The starting design is a 63-residue helical minibinder that rests its first two helices against uroporphyrinogen-III synthase from Sphingomonadales. Computation is the sole source of the structures and binding effects described here; none has been measured.

Target: MKPLLILRPQPGADATAARARQRGLETLVCPLFRVAPLDWTPPDPAQFDAVMLTSANAARHAGPDLHNFTHLPCFTVGRATAAGAREAGFTDIHTGEADIAALIPTVAHSGRQRILHFQGRDVRPYDSGSLTITSVPVYESREDIDAPALSRALAEQPVILLHSPRAAACLAGLVPATQRSACTLVAISPATLAAAGTGWGRSGTAPAPSDAAMLAIALQMCQ

Starting binder: MRTDEEFADQIEDIFFDLADLAEDMDDEDYFAIASDYLNSSPELADYIRQYGSAYAYYRRYVR

Predicted complex (target, then binder):
């Protein structure tokens, strides 16, 4: 049976590995990225009516200065982000839909205007609508690759799970085209698979964006 | 012939599954994955187009 290679950052990598082991799959964990805090200067909390969070990583990695803002209403994109906000000390939490575009009208309808968005380094521009949004990057997803461990894992000719286009592109840069045919890919999405390039042995895309769907396909490919 | 309820259920399942993984993705990757699944068939894509986006539909009719 081929082992399953998991490349997502922690703690997600261990969560995926645990789900895979429950299905009888052997796992290898070699994260390509680590979520790391960024240095930032807290703005004056009095300038803001609310905080907005689009990732639990912002709450998790912003550091102690985040406490200066936990008295403000906090708007989050989902349940995982809301849980992170709660753990960070926010007490007035409004859980929204799945993305920031869906959250903007919700915040505007609450009557809040001056919004502080704690975010990752690489957030795409978005339409702030009628809101005045100040964005502060507080974390990044940094490449942090154990090259010897990854090389040993690839020598096992694994089934490789790809949870993002960025992970797929990173892997493609690490695995020479002459070595790709021995490896199988299971991608969370068609865009993710496309980012890995060509030359891989077998490949498949999950029919839904979940570990359960990815692992169902991976189980068949691990034989 | 898919009903409004069948489309709504499919959209809800996609957003539910995405929420499970969202904390480990940057916004660009998250939206790319969401777009791929929401446009997974011409029928779903056509359904969503009349609302401007799947998020506008989800917000208006599922909640």
């Amino acid at each position: 049976m081929k082992p399953l290679l998991i490349l997502r950052p922690q703690p997600g990598a261990d969560a995926t590995a645990a789900r895979a082991r429950q299905r009888g799959l052997e796992t290898l964990v070699c994260p390509l990225f680590r979520v790391a805090p960024l240095d930032w200067t807290p703005p004056d909390p009095a300038q803001f009516d609310a905080v907005m969070l689009t990732s639990a990583n912002a709450a998790r990695h912003a550091g102690p200065d985040l406490h200066n803002f936990t008295h403000l209403p906090c708007f989050t994109v989902g349940r995982a982000t809301a849980a992170g906000a709660r753990e960070a000390g926010f007490t007035d939490i409004h859980t929204g839909e799945a993305d920031i575009a869906a959250l903007i009208p919700t915040v505007a309808h609450s009557g809040r205007q001056r919004i502080l968005h704690f975010q990752g380094r690489d957030v795409r521009p978005y339409d702030s609508g009628s809101l005045t949004i100040t964005s502060v990057p507080v974390y990044e997803s940094r490449e942090d690759i154990d090259a010897p461990a990854l090389s040993r894992a690839l020598a096992e000719q694994p089934v490789i799970l790809l949870h993002s286009p960025r992970a797929a592109a990173c892997l493609a840069g690490l695995v020479p085209a002459t070595q790709r045919s021995a490896c199988t890919l299971v991608a969370i999405s068609p865009a993710t698979l496309a980012a890995a390039g060509t030359g891989w042995g077998r490949s498949g895309t999950a029919p839904a964006p979940s570990d359960a769907a990815m692992l169902a396909i991976a189980l068949q490919m691990c034989q | 012939m898919r009903t409004d309820e069948e489309f709504a259920d499919q959209i809800e399942d996609i957003f539910f599954d995405l929420a499970d993984l969202a904390e480990d993705m940057d916004d660009e990757d998250y939206f790319a994955i969401a777009s791929d699944y929401l446009n997974s068939s011409p029928e779903l894509a056509d359904y969503i187009r009349q609302y401007g986006s799947a998020y506008a539909y989800y917000r208006r009719y599922v909640r």

On the binder's first helix, L18 and L21 lie against the target's P209 and H163/S210 respectively, while E23 and D24 form salt bridges with the target's R60 and R8. On the second, I33, D36 and Y37 cover the target's I188–A191 stretch, and Y37 also reaches its A206–P209 loop. Each trial mutates the template, meaning the leading design at that point.

## Trial 1: I33F

For the I33F variant, predicted affinity declines. I33, on the second helix, nestles against the target's I188 and S189. The variant cannot be placed reliably, so its contacts are unknown, but an aromatic ring may be too bulky here.

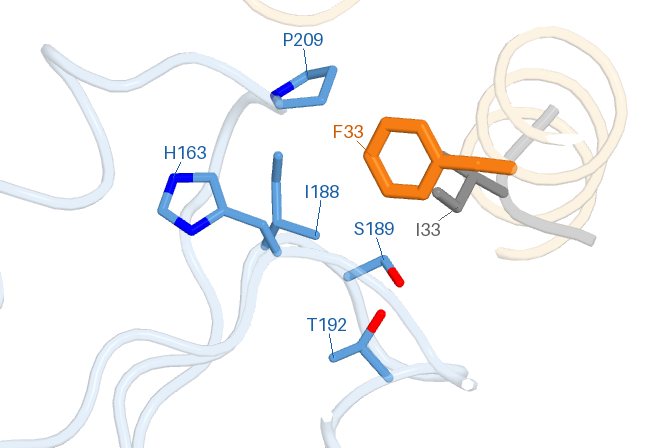
I33F near target H163, I188, S189, T192 and P209, with the old side chain gray, the new one orange and target residues blue. Only one of the repeated predictions is pictured each time, with dashes for its possible hydrogen bonds; only those that persist from model to model count as bonds in the text.

## Trial 2: Y30Q, F31I and Y37G

The binder is altered by Y30Q, F31I and Y37G, and its modelled grip loosens. In the template, Y30 hydrogen-bonds to the backbone of target A98, F31 touches target D99, and Y37 bonds to the target backbone at I188, A206 and A208. The variant's position is uncertain. Stripping three aromatic rings from one helix plausibly costs packing, but no single mutation can be blamed.

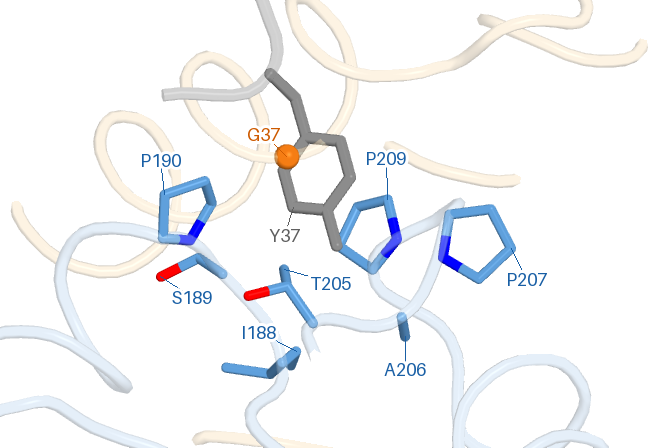
Y37G near target I188, S189, P190, T205–P207 and P209.

## Trial 3: D17E

By the model's reckoning, D17E binds about as well as the template. D17, on the first helix, lies against target P209 and S210. Glutamate keeps the charge and adds reach, but no dependable pose shows where it goes. D17 stays.

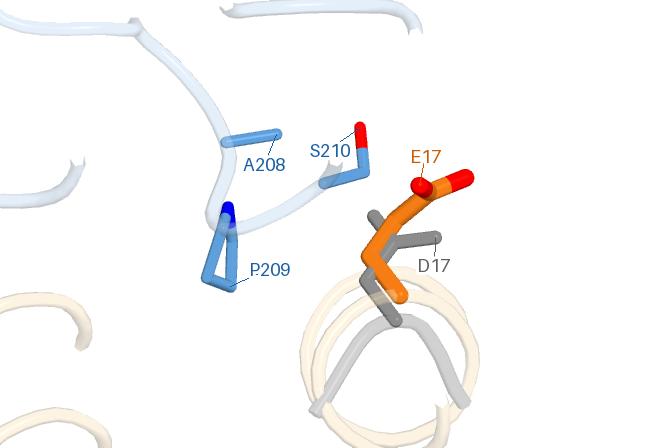
D17E near target A208, P209 and S210, with the variant laid onto the earlier design's pose.

## Trial 4: D20Y

In silico, D20Y has an affinity on par with the template. D20, also on the first helix, only grazes target R19, so it may have little to lose. How the tyrosine variant docks is unresolved, and it is not kept.

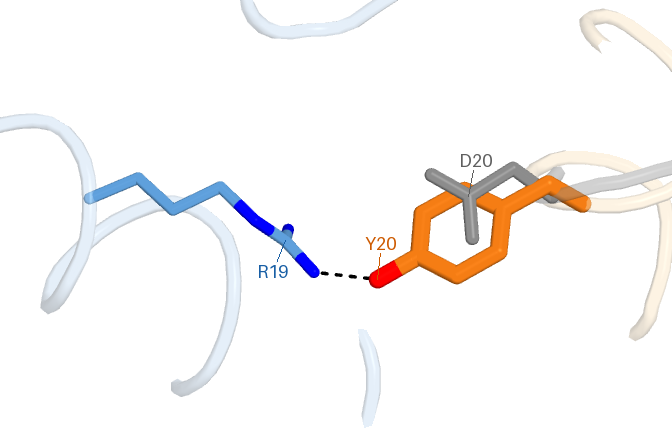
D20Y near target R19.

## Trial 5: E23D

Predicted binding after E23D is stronger. E23 forms a salt bridge with target R60 and a backbone hydrogen bond to N57. Aspartate keeps the bridge, touches N57 and hydrogen-bonds to S55, suggesting that the shorter acid fits this polar patch more closely. Elsewhere, binder D29 gains a bond to the backbone of target R166, although contacts with target R79 and R124 lapse. This variant becomes the template.

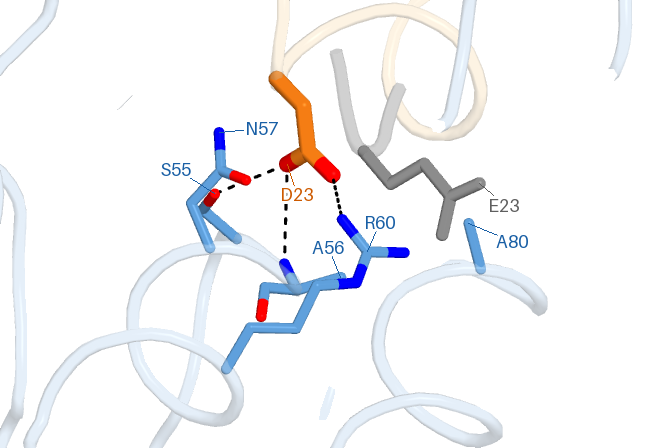
E23D near target S55, A56, N57, R60 and A80.

## Trial 6: L21F

Swap in L21F and the binder is predicted to bind far more strongly. Leucine reaches only the target's H163 and S210; phenylalanine keeps both and adds R8, I188 and D211. The broad ring probably fills space that leucine leaves open between these segments. F21 is carried forward.

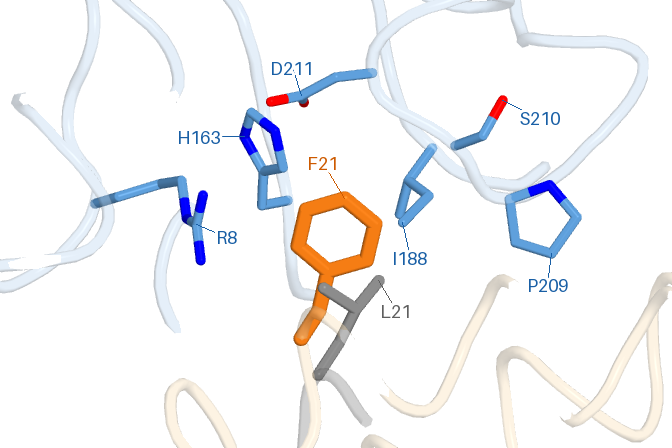
L21F near target R8, H163, I188 and P209–D211.

## Trial 7: Y30F

For the Y30F variant, computed affinity holds steady. In this template Y30 has no persistent contact with the target, and phenylalanine makes none either. The hydroxyl seems to contribute little here, and the template is unchanged.

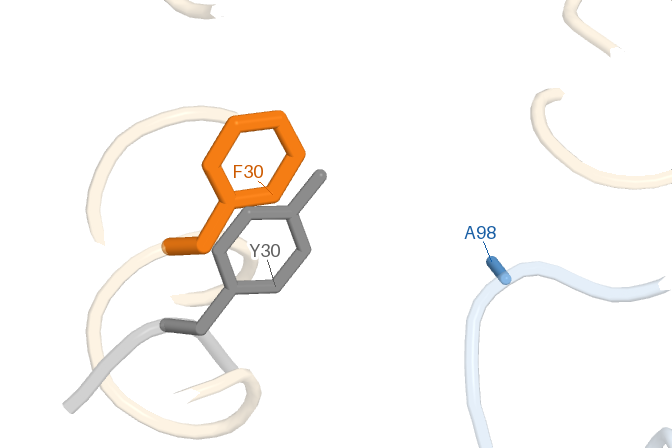
Y30F near target A98.

## Trial 8: D27P

With D27P, the binder's predicted grip loosens. D27, early in the second helix, only brushes target I100 and V123. Proline touches D122, V123 and R124, while binder E28 loses its contact with R124. The added contacts do not explain the decline; proline's rigid backbone or the missing negative charge may be responsible.

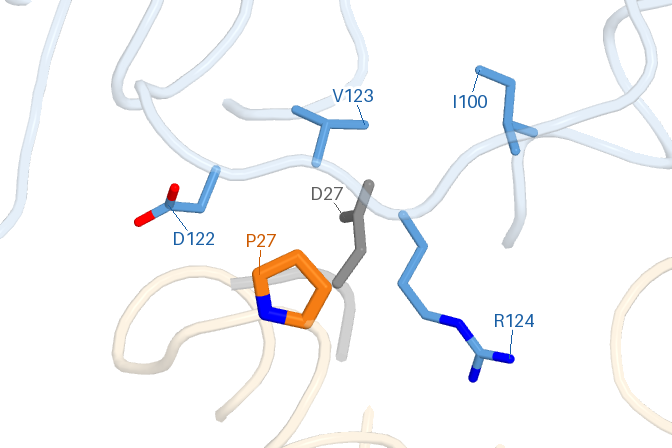
D27P near target I100 and D122–R124.

## Trial 9: F21L and D27E

By the model's reckoning, F21L with D27E makes a weaker binder than the template. E27 reaches target R124 and hydrogen-bonds to its backbone, but L21 gives up the ring's contacts with target R8, I188 and D211. Given trial 6, the lost ring is the likely cause, and the effect of E27 alone remains unknown.

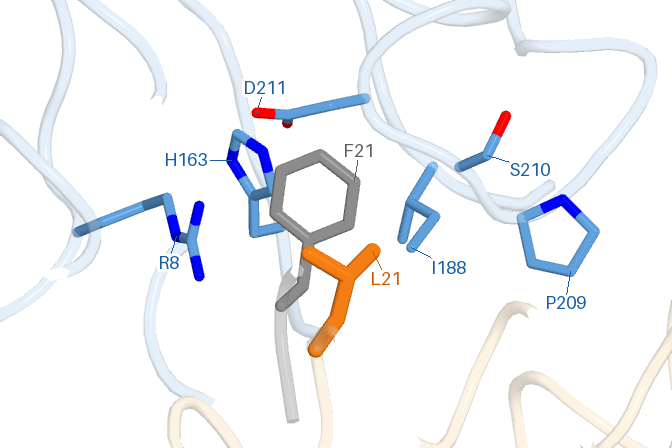
F21L near target R8, H163, I188 and P209–D211.

## Trial 10: D17Q

In silico, D17Q leaves affinity about level with the template. Glutamine still touches target P209 but no longer S210. Together with D17E, this suggests that neither the charge nor the exact length matters much here. Aspartate remains.

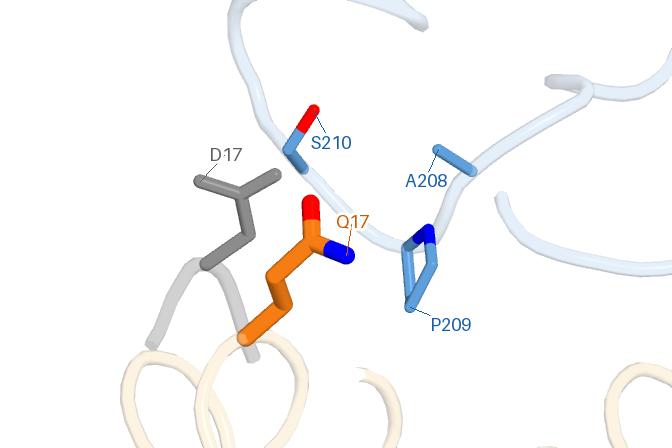
D17Q near target A208, P209 and S210.

## Trial 11: L18F

Modelled binding after L18F is weaker. L18 rests on target P209, and phenylalanine adds I188. However, binder D17 loses P209, and D29 and D36 lose hydrogen bonds to target R166 and S189. The larger ring appears to gain its contact by nudging its neighbours out of place.

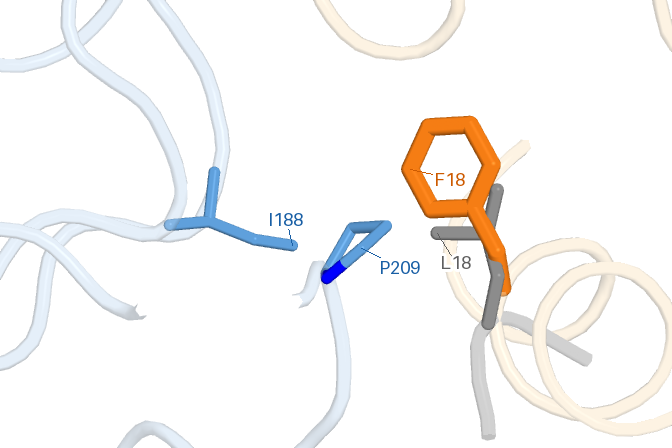
L18F near target I188 and P209.

## Trial 12: L18R and D36N

Swap in L18R and D36N, and predicted binding is far weaker. The binder docks differently: R18 leaves target P209 for a salt bridge with D99, and N36 abandons target S189–A191 for the backbone of E97. A charge at a hydrophobic contact and the loss of an acid could each upset the original fit, and their effects cannot be separated.

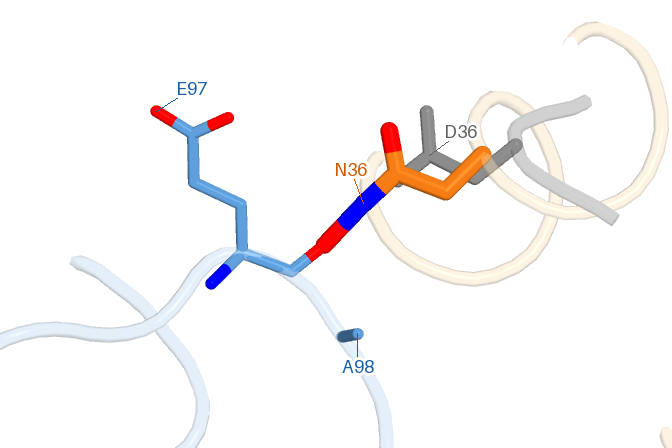
D36N near target E97 and A98, with the old binder laid onto the new pose.

## Trial 13: D36E

For the D36E variant, predicted affinity declines sharply. Like aspartate, glutamate hydrogen-bonds to target S189 and the backbone of A191 and touches P190. Its packing shifts from S189 to A191, and binder E28 loses target R124. These modest changes hardly account for so large a drop, though the site may demand aspartate's short reach.

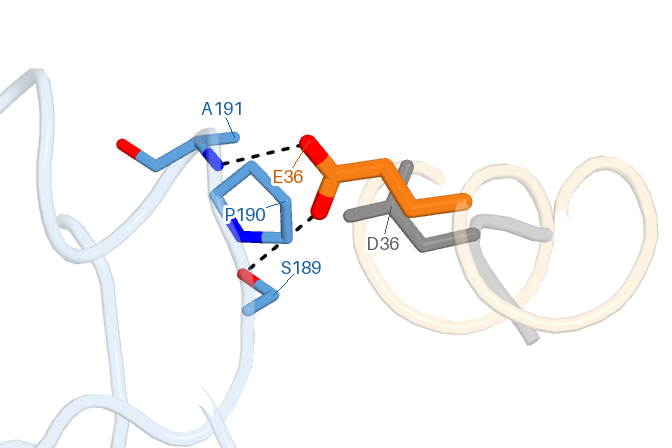
D36E near target S189, P190 and A191.

## Trial 14: R59E

The binder is altered by R59E, and its computed grip slackens. R59, on the fourth helix, hydrogen-bonds to target T106, whereas glutamate finds no lasting partner. The lost bond need not be the cause, since the mutation also adds negative charge to an already acidic binder.

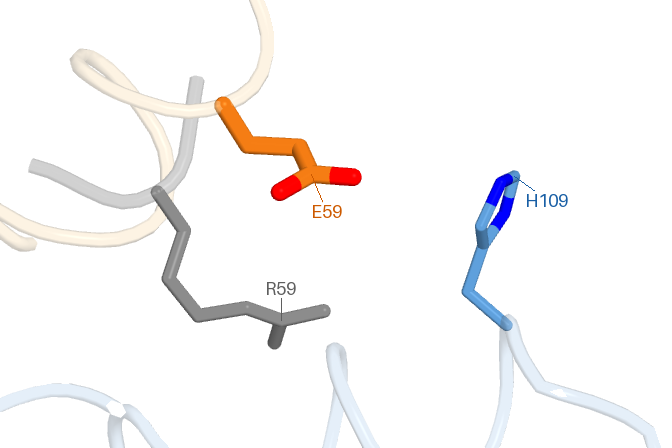
R59E near target H109, with the old binder laid onto the new pose.

## Trial 15: Y37F, Y57Q and R59S

By the model's reckoning, Y37F, Y57Q and R59S together make a stronger binder. F37 gives up tyrosine's three hydrogen bonds to the target backbone, but keeps P207–P209 and now lies against I188 and S189. Q57 touches target A102, where Y57 had no stable contact, and binder D20 gains a salt bridge with target R79. S59 loses the bond to target T106, so that bond is dispensable here, and R59E may have suffered from its charge. All three mutations enter the template, with credit unassigned.

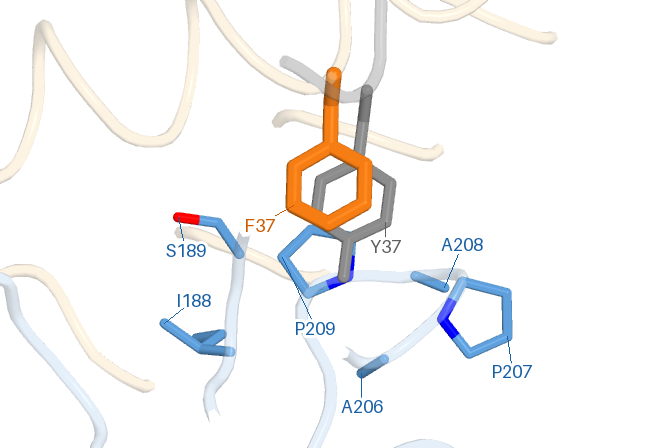
Y37F near target I188, S189 and A206–P209.

## Trial 16: I33V and G52P

In silico, I33V with G52P improves on the template's affinity. Valine keeps isoleucine's contacts with target P165, I188 and S189. Position 52, on the fourth helix, has no sustained target contact before or after, though proline may stiffen the fold. Binder R60 also no longer sits near the like-charged target R124, while D29 and Q57 lose contacts with target S164 and A102. Either mutation could supply the gain, and both are kept.

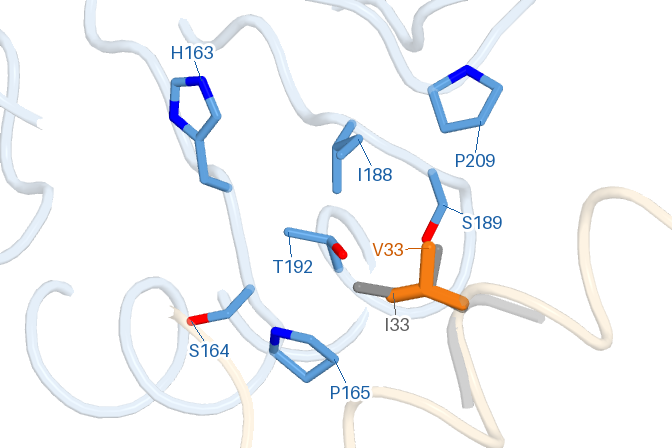
I33V near target H163–P165, I188, S189, T192 and P209.

## What the target wants

The best design carries L21F, E23D, I33V, Y37F, G52P, Y57Q and R59S. It has a confidently modelled interface and is predicted to bind far more strongly than the start.

Final binder: MRTDEEFADQIEDIFFDLADFADDMDDEDYFAVASDFLNSSPELADYIRQYPSAYAQYSRYVR

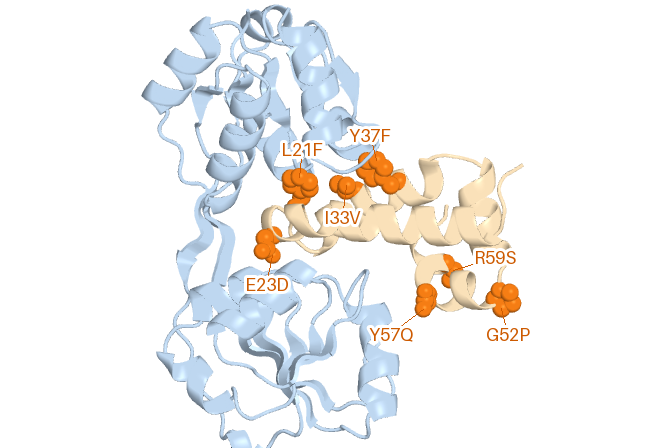
The final complex, with the target pale blue, the binder pale orange and side chains that differ from the start as orange spheres.

The predictions favor a hydrophobic core fitted around the target's H163, I188, S189 and P207–D211. On the binder, this means phenylalanine at 21, the clearest single gain, with leucine at 18, a compact branched side chain at 33 and an aromatic ring at 37 that need not carry a hydroxyl.

Around that core they favor short acids: binder D23 beside target S55–N57, and D36 against target S189–A191. In the final model, binder D20, D24 and E28 also pair with target R79, R8 and R124 respectively. Binder positions 17 and 30 tolerate the conservative mutations tried.

The predictions argue against aromatic bulk at 18 or 33, proline at 27, and glutamate at 36 or 59. Here a larger side chain is favored only where there seems to be room for it, and extra contacts alone do not ensure stronger predicted binding.